Shaping a nanobody against a DUF1934 protein

The target was a DUF1934 domain-containing protein from Erysipelotrichaceae, possibly just one domain of it: MTPMKVHVKLIQQDLLAKETRIIADTDALLKENRLSYFEGNQYRHDISFLEDEIVLQRRGDFSSLTRISHLGNGTSEVSSPYGVMKLDVQLCDYRQEAGRWMVEYKVMDGTDAASHLRLIWEIVYPA

The starting binder was a 117-residue nanobody: QVQLQESGGGLVQAGGSLRLSCKASGIIKYRGKSTWYRQAPGKERELVALIHMFGPTETVDSVKGRFTISRDNVQNTVYLEMNNLKPEDTAVYYCNAFTVLTGAEYWGQGTQVTVSS

A model of the two together, with the target as the first chain:
Amino acid sequence: MTPMKVHVKLIQQDLLAKETRIIADTDALLKENRLSYFEGNQYRHDISFLEDEIVLQRRGDFSSLTRISHLGNGTSEVSSPYGVMKLDVQLCDYRQEAGRWMVEYKVMDGTDAASHLRLIWEIVYPA
Amino acid sequence: QVQLQESGGGLVQAGGSLRLSCKASGIIKYRGKSTWYRQAPGKERELVALIHMFGPTETVDSVKGRFTISRDNVQNTVYLEMNNLKPEDTAVYYCNAFTVLTGAEYWGQGTQVTVSS
Repeated sequence: MTPMKVHVKLIQQDLLAKETRIIADTDALLKENRLSYFEGNQYRHDISFLEDEIVLQRRGDFSSLTRISHLGNGTSEVSSPYGVMKLDVQLCDYRQEAGRWMVEYKVMDGTDAASHLRLIWEIVYPA
Repeated sequence: QVQLQESGGGLVQAGGSLRLSCKASGIIKYRGKSTWYRQAPGKERELVALIHMFGPTETVDSVKGRFTISRDNVQNTVYLEMNNLKPEDTAVYYCNAFTVLTGAEYWGQGTQVTVSS
């Protein structure tokens, strides 16, 4: 399948703070289970909803790689030229539909959730 | 819900010192680069200092040697130590950071610094 040009809106829902933000609203490339786009001029996103896991990658002045198994366990590894931080994450829910991809997960601080996020990609196909 | 909160501003005589604090809560506790900006009346907001996620700092030339940015990861707080203050440092100082979790940008509400001659 060849890549398709689409429009994407990434919505962040912070479920603990009860706050919603638009993180990106831009053109993107879609190929099967991979969505690629730029956040402004600085950050490249690669989002994959794969058979066994969800992969969220953001590249820039610091980079993150979040991998969440469909079994529920995951990690987010954040790197810069000066070091690496690794965070544990726990899957709450996910859904992949043609116009809407969603993942909901908690970032763990020991046994407690430090944050609880729902990310929604609204995808608009060309006419 | 304020997720970045500045404090420590006020009125000080030229040559004096202040320490600004920027405390993070919620999702922004996991912040990458943290930056202090300032905006004087009638001027554009300008970068003052930044601290990278894991250490190195940068300051603009106009405050080099006088201002120091630092971080306390236990308190989730970024500081701006301002020494030998000058009237031209008078401005509202804003804390800015991006969460490493999603890349979302957060700003504090600002704290006023006034340096009298």

The site lay mostly on the target's strands. It included a hydrophobic patch around Val78, Met85, Leu87 and Val107, two loop aromatics, Phe62 and Tyr82, and a polar stretch with Gln12, Glu19, Arg21, Glu39 and Arg58. The binder started with CDR1 and CDR3 on the hydrophobic patch, CDR2 around Tyr82, and the far end of CDR3 along Arg21. Numbering here is sequential along each chain and follows no antibody scheme.

Every structure and effect came from comparing computed models, and nothing was measured. Each variant was built on the best design so far, the current lead.

Following the replacement of Gly103 with Asp in CDR3, the binder was predicted to bind more weakly. The glycine had only grazed the target's Arg58. An acid might seem a good partner for it, but the variant had no reliable pose, so the cause stayed unclear.

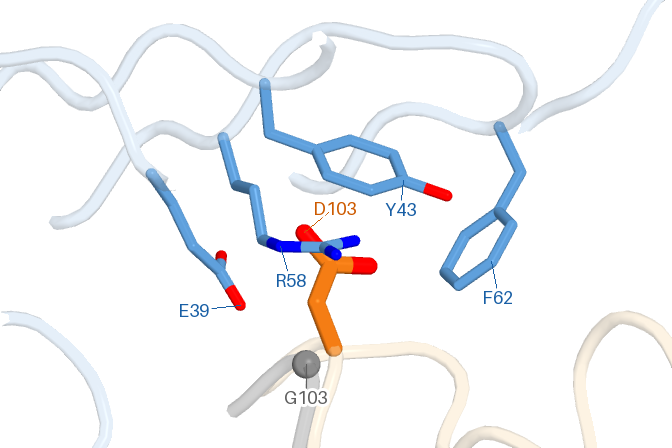
Gly103 to Asp, overlaid on the earlier pose near the target's Glu39, Tyr43, Arg58 and Phe62, with the old residue gray, the new one orange and the target's residues blue. In every panel, a dashed line is a polar contact in that particular model; the description keeps to bonds found in a majority of the models.

The variant with Lys29 to Arg, Pro56 to Val and Thr99 to Pro was expected to bind less avidly than the current lead. The binder's Pro56 had rested on the target's Tyr82, while the other two had only brushed Asp109 and Phe62. The model could not place this variant confidently, and no single replacement could be blamed.

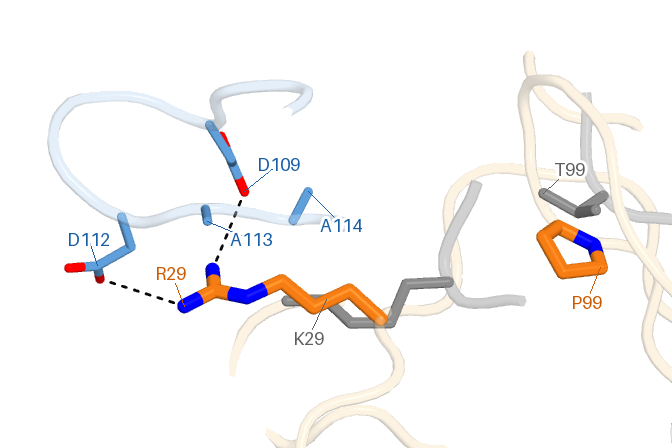
Lys29 to Arg and Thr99 to Pro, with the target's Asp109, Asp112, Ala113 and Ala114.

Ile27 to Lys, in CDR1, gave a predicted gain in affinity. The isoleucine had packed against the target's Leu117, whereas the lysine formed a salt bridge with Asp112. The pose shifted, bringing the binder's Phe98 onto Phe62 and costing hydrogen bonds to Gln12 and Arg21. The charge pair and the new seating may both have helped. This became the current lead.

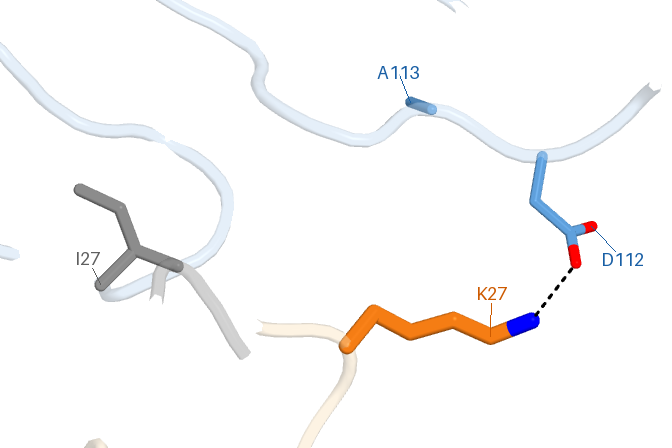
Ile27 to Lys, with the old binder overlaid on the new pose, beside the target's Asp112 and Ala113.

Let's talk about Phe98 to Gly, Val100 to Phe and Ala104 to Ser, all in CDR3. Together they hurt predicted binding. Phe100 spread over the hydrophobic patch and Ser104 hydrogen-bonded to the target's Asp14, but positions 98 and 100 both let go of its Phe62, and the pose moved. Uncovering that ring plausibly cost more than the new contacts returned.

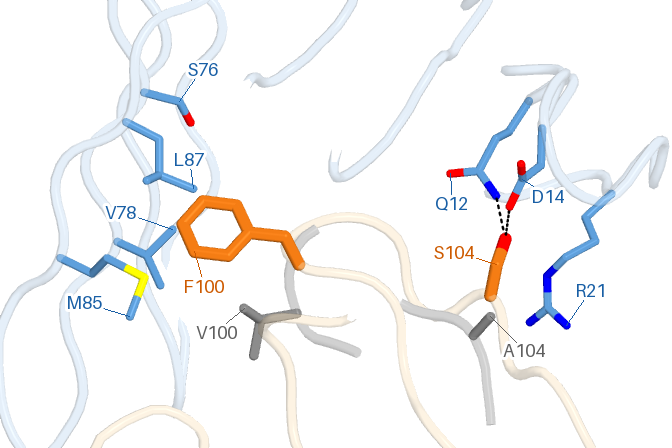
Val100 to Phe and Ala104 to Ser, with target residues including Asp14, Val78, Met85 and Leu87.

Modelled affinity after Leu101 to Tyr increased over the current lead. The leucine had lain against the target's Leu87, Val107, Ala114 and Ser115. The tyrosine kept the first three contacts, reached Asp109 and made a backbone hydrogen bond to Ser115. A broad ring with a polar tip probably suited this hydrophobic surface with its polar rim. Tyr101 was kept.

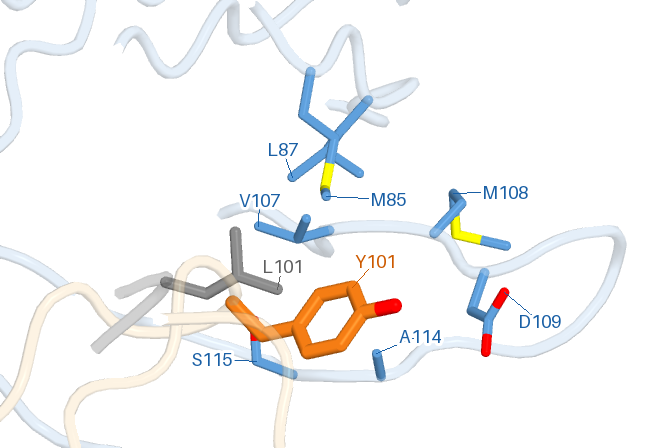
Leu101 to Tyr among target residues including Leu87, Val107, Asp109, Ala114 and Ser115.

What Ala104 to Arg with Glu105 to Asp did to predicted binding was improve it. The alanine had touched only the target's Arg21. The arginine added packing on Gln12 and Ile23 and a salt bridge to Glu39, despite the like charge of Arg58 nearby. Asp105 simply preserved a backbone bond to Arg21. The contacts pointed to the arginine, though it was not tested alone, and both were carried forward.

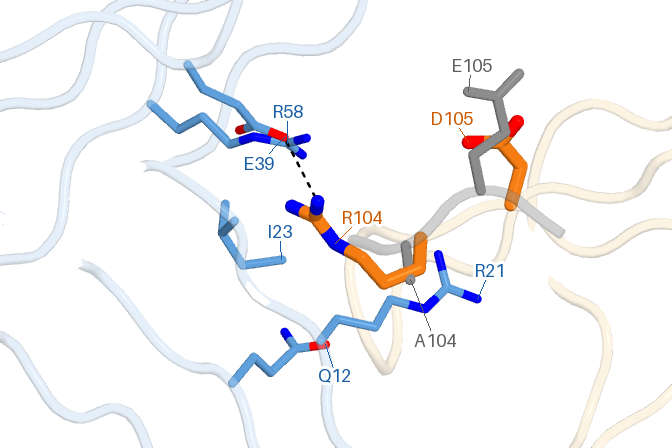
Ala104 to Arg and Glu105 to Asp, with the target's Gln12, Arg21, Ile23, Glu39 and Arg58.

Following Lys27 to Ile and Pro56 to Val, the binder was predicted to bind far more weakly. By then the lysine had no stable contact, and the isoleucine found the target's Leu16. Valine sat on Tyr82 as proline had. Elsewhere, CDR3 lost packing on Met85, Leu117 and Gln12 while other contacts formed, which did not readily explain so large a drop.

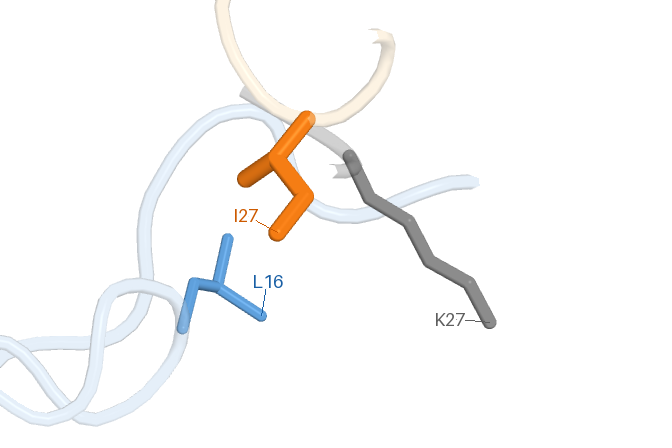
Lys27 to Ile beside the target's Leu16.

The variant with Arg31 to Phe, Pro56 to Val and Gly103 to Thr was expected to bind more avidly than the current lead. Position 31 gave up its contact with the target's Met85, and position 56 stayed on Tyr82. Where glycine had made a backbone bond to Arg58, Thr103 hydrogen-bonded to Glu39 and, through its backbone, to Arg21, and packed against Glu39, Tyr43 and Arg58. The pose shifted, and the binder's His52 and Met53 met Phe62. A small hydroxyl side chain may suit a spot between opposite charges better than the earlier aspartate, but the credit could not be divided. All three stayed.

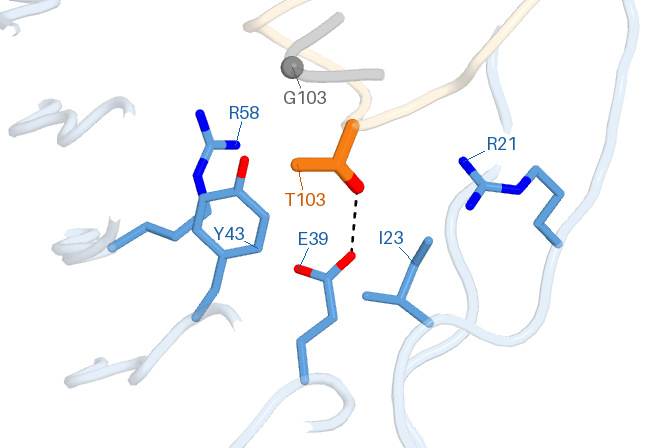
Gly103 to Thr among the target's Arg21, Ile23, Glu39, Tyr43 and Arg58.

Thr102 to His brought a large predicted loss of affinity. The threonine had packed against the target's Gln12, Asp14 and Leu117, with backbone bonds to Gln12 and Arg21. Histidine kept only the bond to Arg21, and its neighbors lost theirs to Arg58 and Glu39. The ring was probably too bulky to let CDR3 lie close.

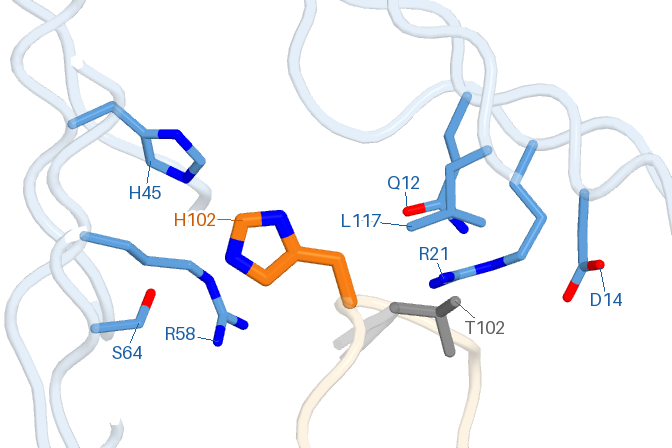
Thr102 to His, with target residues including Gln12, Asp14, Arg21 and Leu117.

Now consider Gly32 to Pro, in CDR1. It badly hurt predicted binding. Proline packed on the target's Phe62, which glycine had scarcely reached, but the pose shifted and the binder's His52 and Met53 lost that same ring. The position seemed to need either glycine's small size or its backbone freedom.

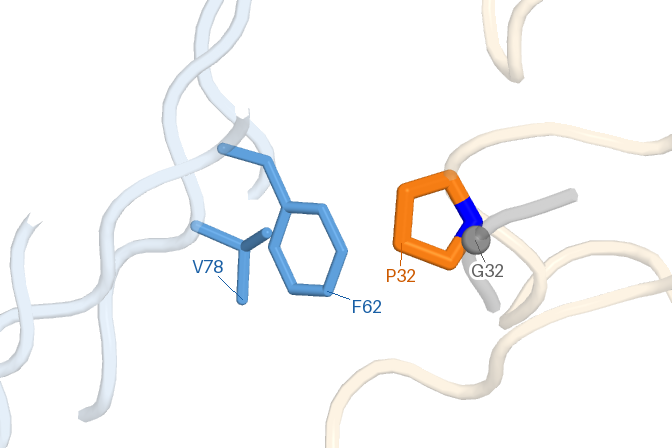
Gly32 to Pro near the target's Phe62 and Val78.

Computed affinity after His52 to Phe, in CDR2, fell far below that of the current lead. Both rings packed against the target's Phe62 and Tyr82, but only histidine hydrogen-bonded to Ser80. With no other contact changing, that bond was the likeliest explanation.

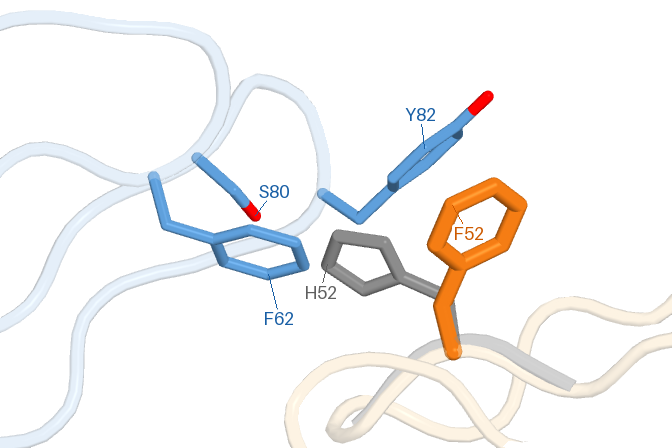
His52 to Phe with the target's Phe62, Ser80 and Tyr82.

What Val56 to Thr, Thr102 to Asp and Arg104 to Tyr did to predicted binding was reduce it sharply. In the current lead, these positions had supplied packing on the target's Tyr82, the close fit at Gln12, and a salt bridge that had moved to Glu19. No dependable pose emerged. Asp102 might have been repelled by the target's Asp14, but that remained a guess.

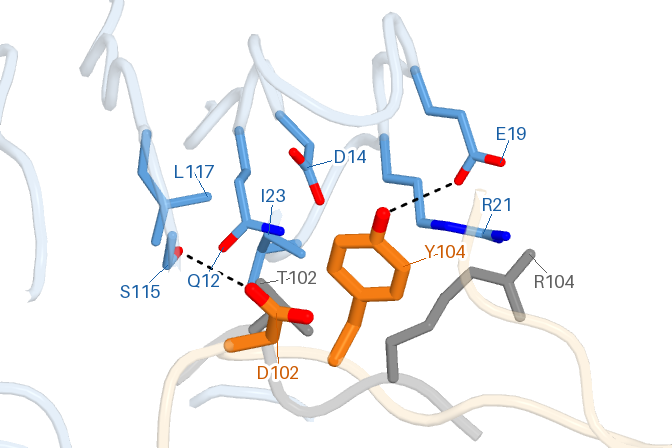
Thr102 to Asp and Arg104 to Tyr, with target residues including Gln12, Asp14, Glu19 and Arg21.

Following Gly32 to Arg and Phe98 to Leu, the binder was expected to bind much more weakly. Where glycine had done little, arginine packed on the target's Phe62, bonded to Tyr43 and paired with Asp61, though close to the positive Arg58. Leu98 lost the phenylalanine's hold on Phe62, and the binder's His52 left it too. Either replacement could have been responsible, as both positions had figured in earlier losses.

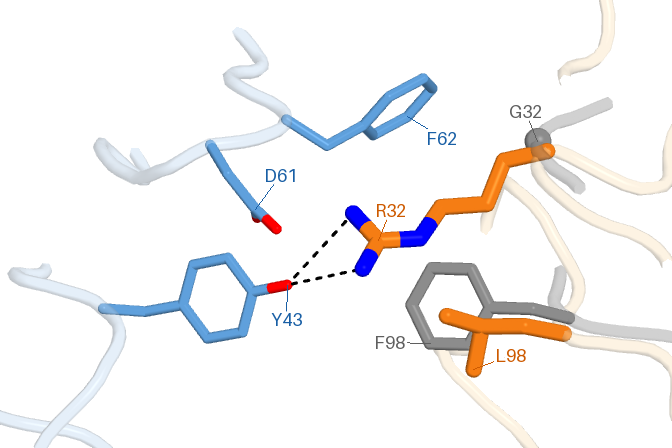
Gly32 to Arg and Phe98 to Leu, with the target's Tyr43, Asp61 and Phe62.

The Glu58 to Leu variant, in the binder's CDR2, was predicted to bind about as well as the current lead. The glutamate had just skimmed the target's Tyr82 and the leucine made no lasting contact, so little appeared to be at stake. Glutamate stayed.

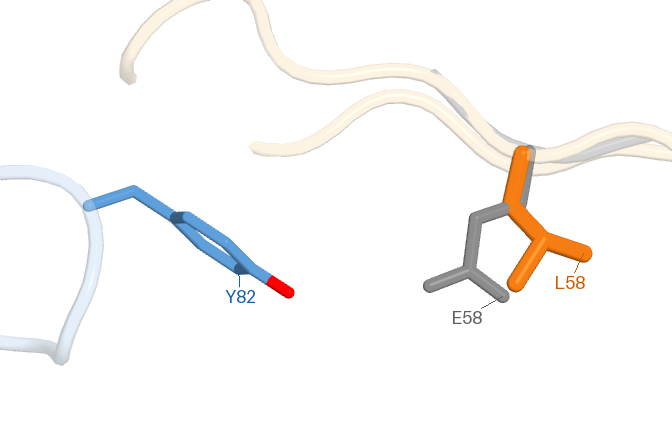
The binder's Glu58 to Leu near the target's Tyr82.

Thr99 to Asn, in CDR3, gave a predicted gain in affinity and was kept. Neither residue held steadily onto the target. Elsewhere, the binder's Lys27 regained its salt bridge to Asp112, while its Val2 left Ala17 and its Thr103 lost the backbone bond to Arg21. Any benefit was presumably indirect, perhaps through loop shape.

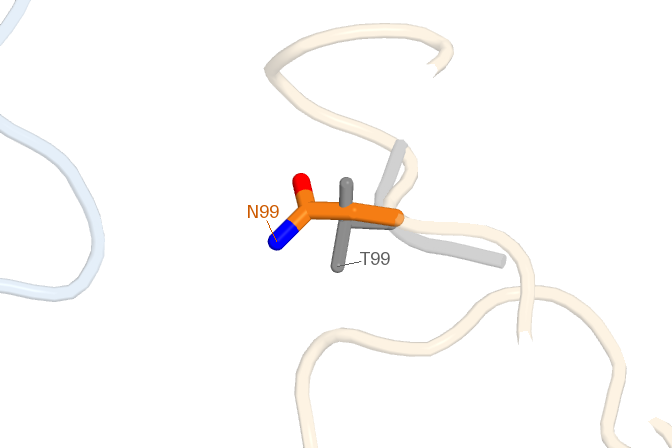
Thr99 to Asn, with no target residue close enough to be drawn.

That variant was the best overall, with a confidently modelled interface and far better predicted binding than the start. It carried Lys27, Phe31, Val56, Asn99, Tyr101, Thr103, Arg104 and Asp105: QVQLQESGGGLVQAGGSLRLSCKASGKIKYFGKSTWYRQAPGKERELVALIHMFGVTETVDSVKGRFTISRDNVQNTVYLEMNNLKPEDTAVYYCNAFNVYTTRDYWGQGTQVTVSS

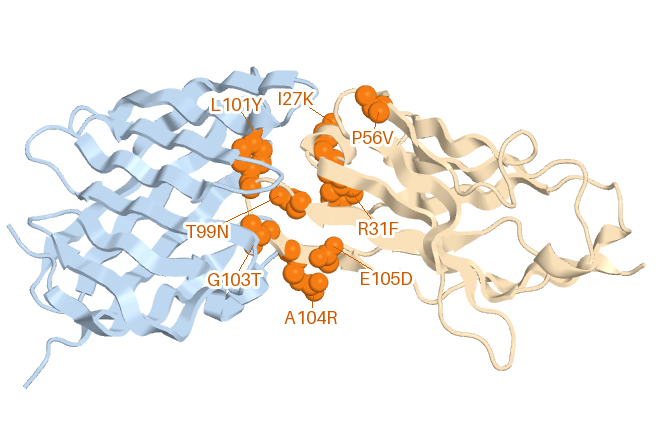
The whole final complex, with the target pale blue, the binder pale orange and the side chains that differ from the start as orange spheres.

So what did this target want? The predictions favored hydrophobic cover for its Phe62, Tyr82 and the patch around Met85, supplied by the binder's Met53, Phe54, Phe98, Val100 and Tyr101. At position 52 they favored a ring that could also hydrogen-bond to Ser80. Along the polar stretch they favored compact threonines at 102 and 103, and arginine at 104 within reach of the target's glutamates. Lysines at 27 and 29 faced the target's Asp112 and Asp109.

The predictions argued against bulk at 102, an acid at 103, a purely hydrophobic ring at 52 and replacing Gly32. Shrinking Phe98 also looked risky, though it was only tried alongside other replacements. In these models, new contacts were a poor bargain when they came with a loosened hold on the target's Phe62.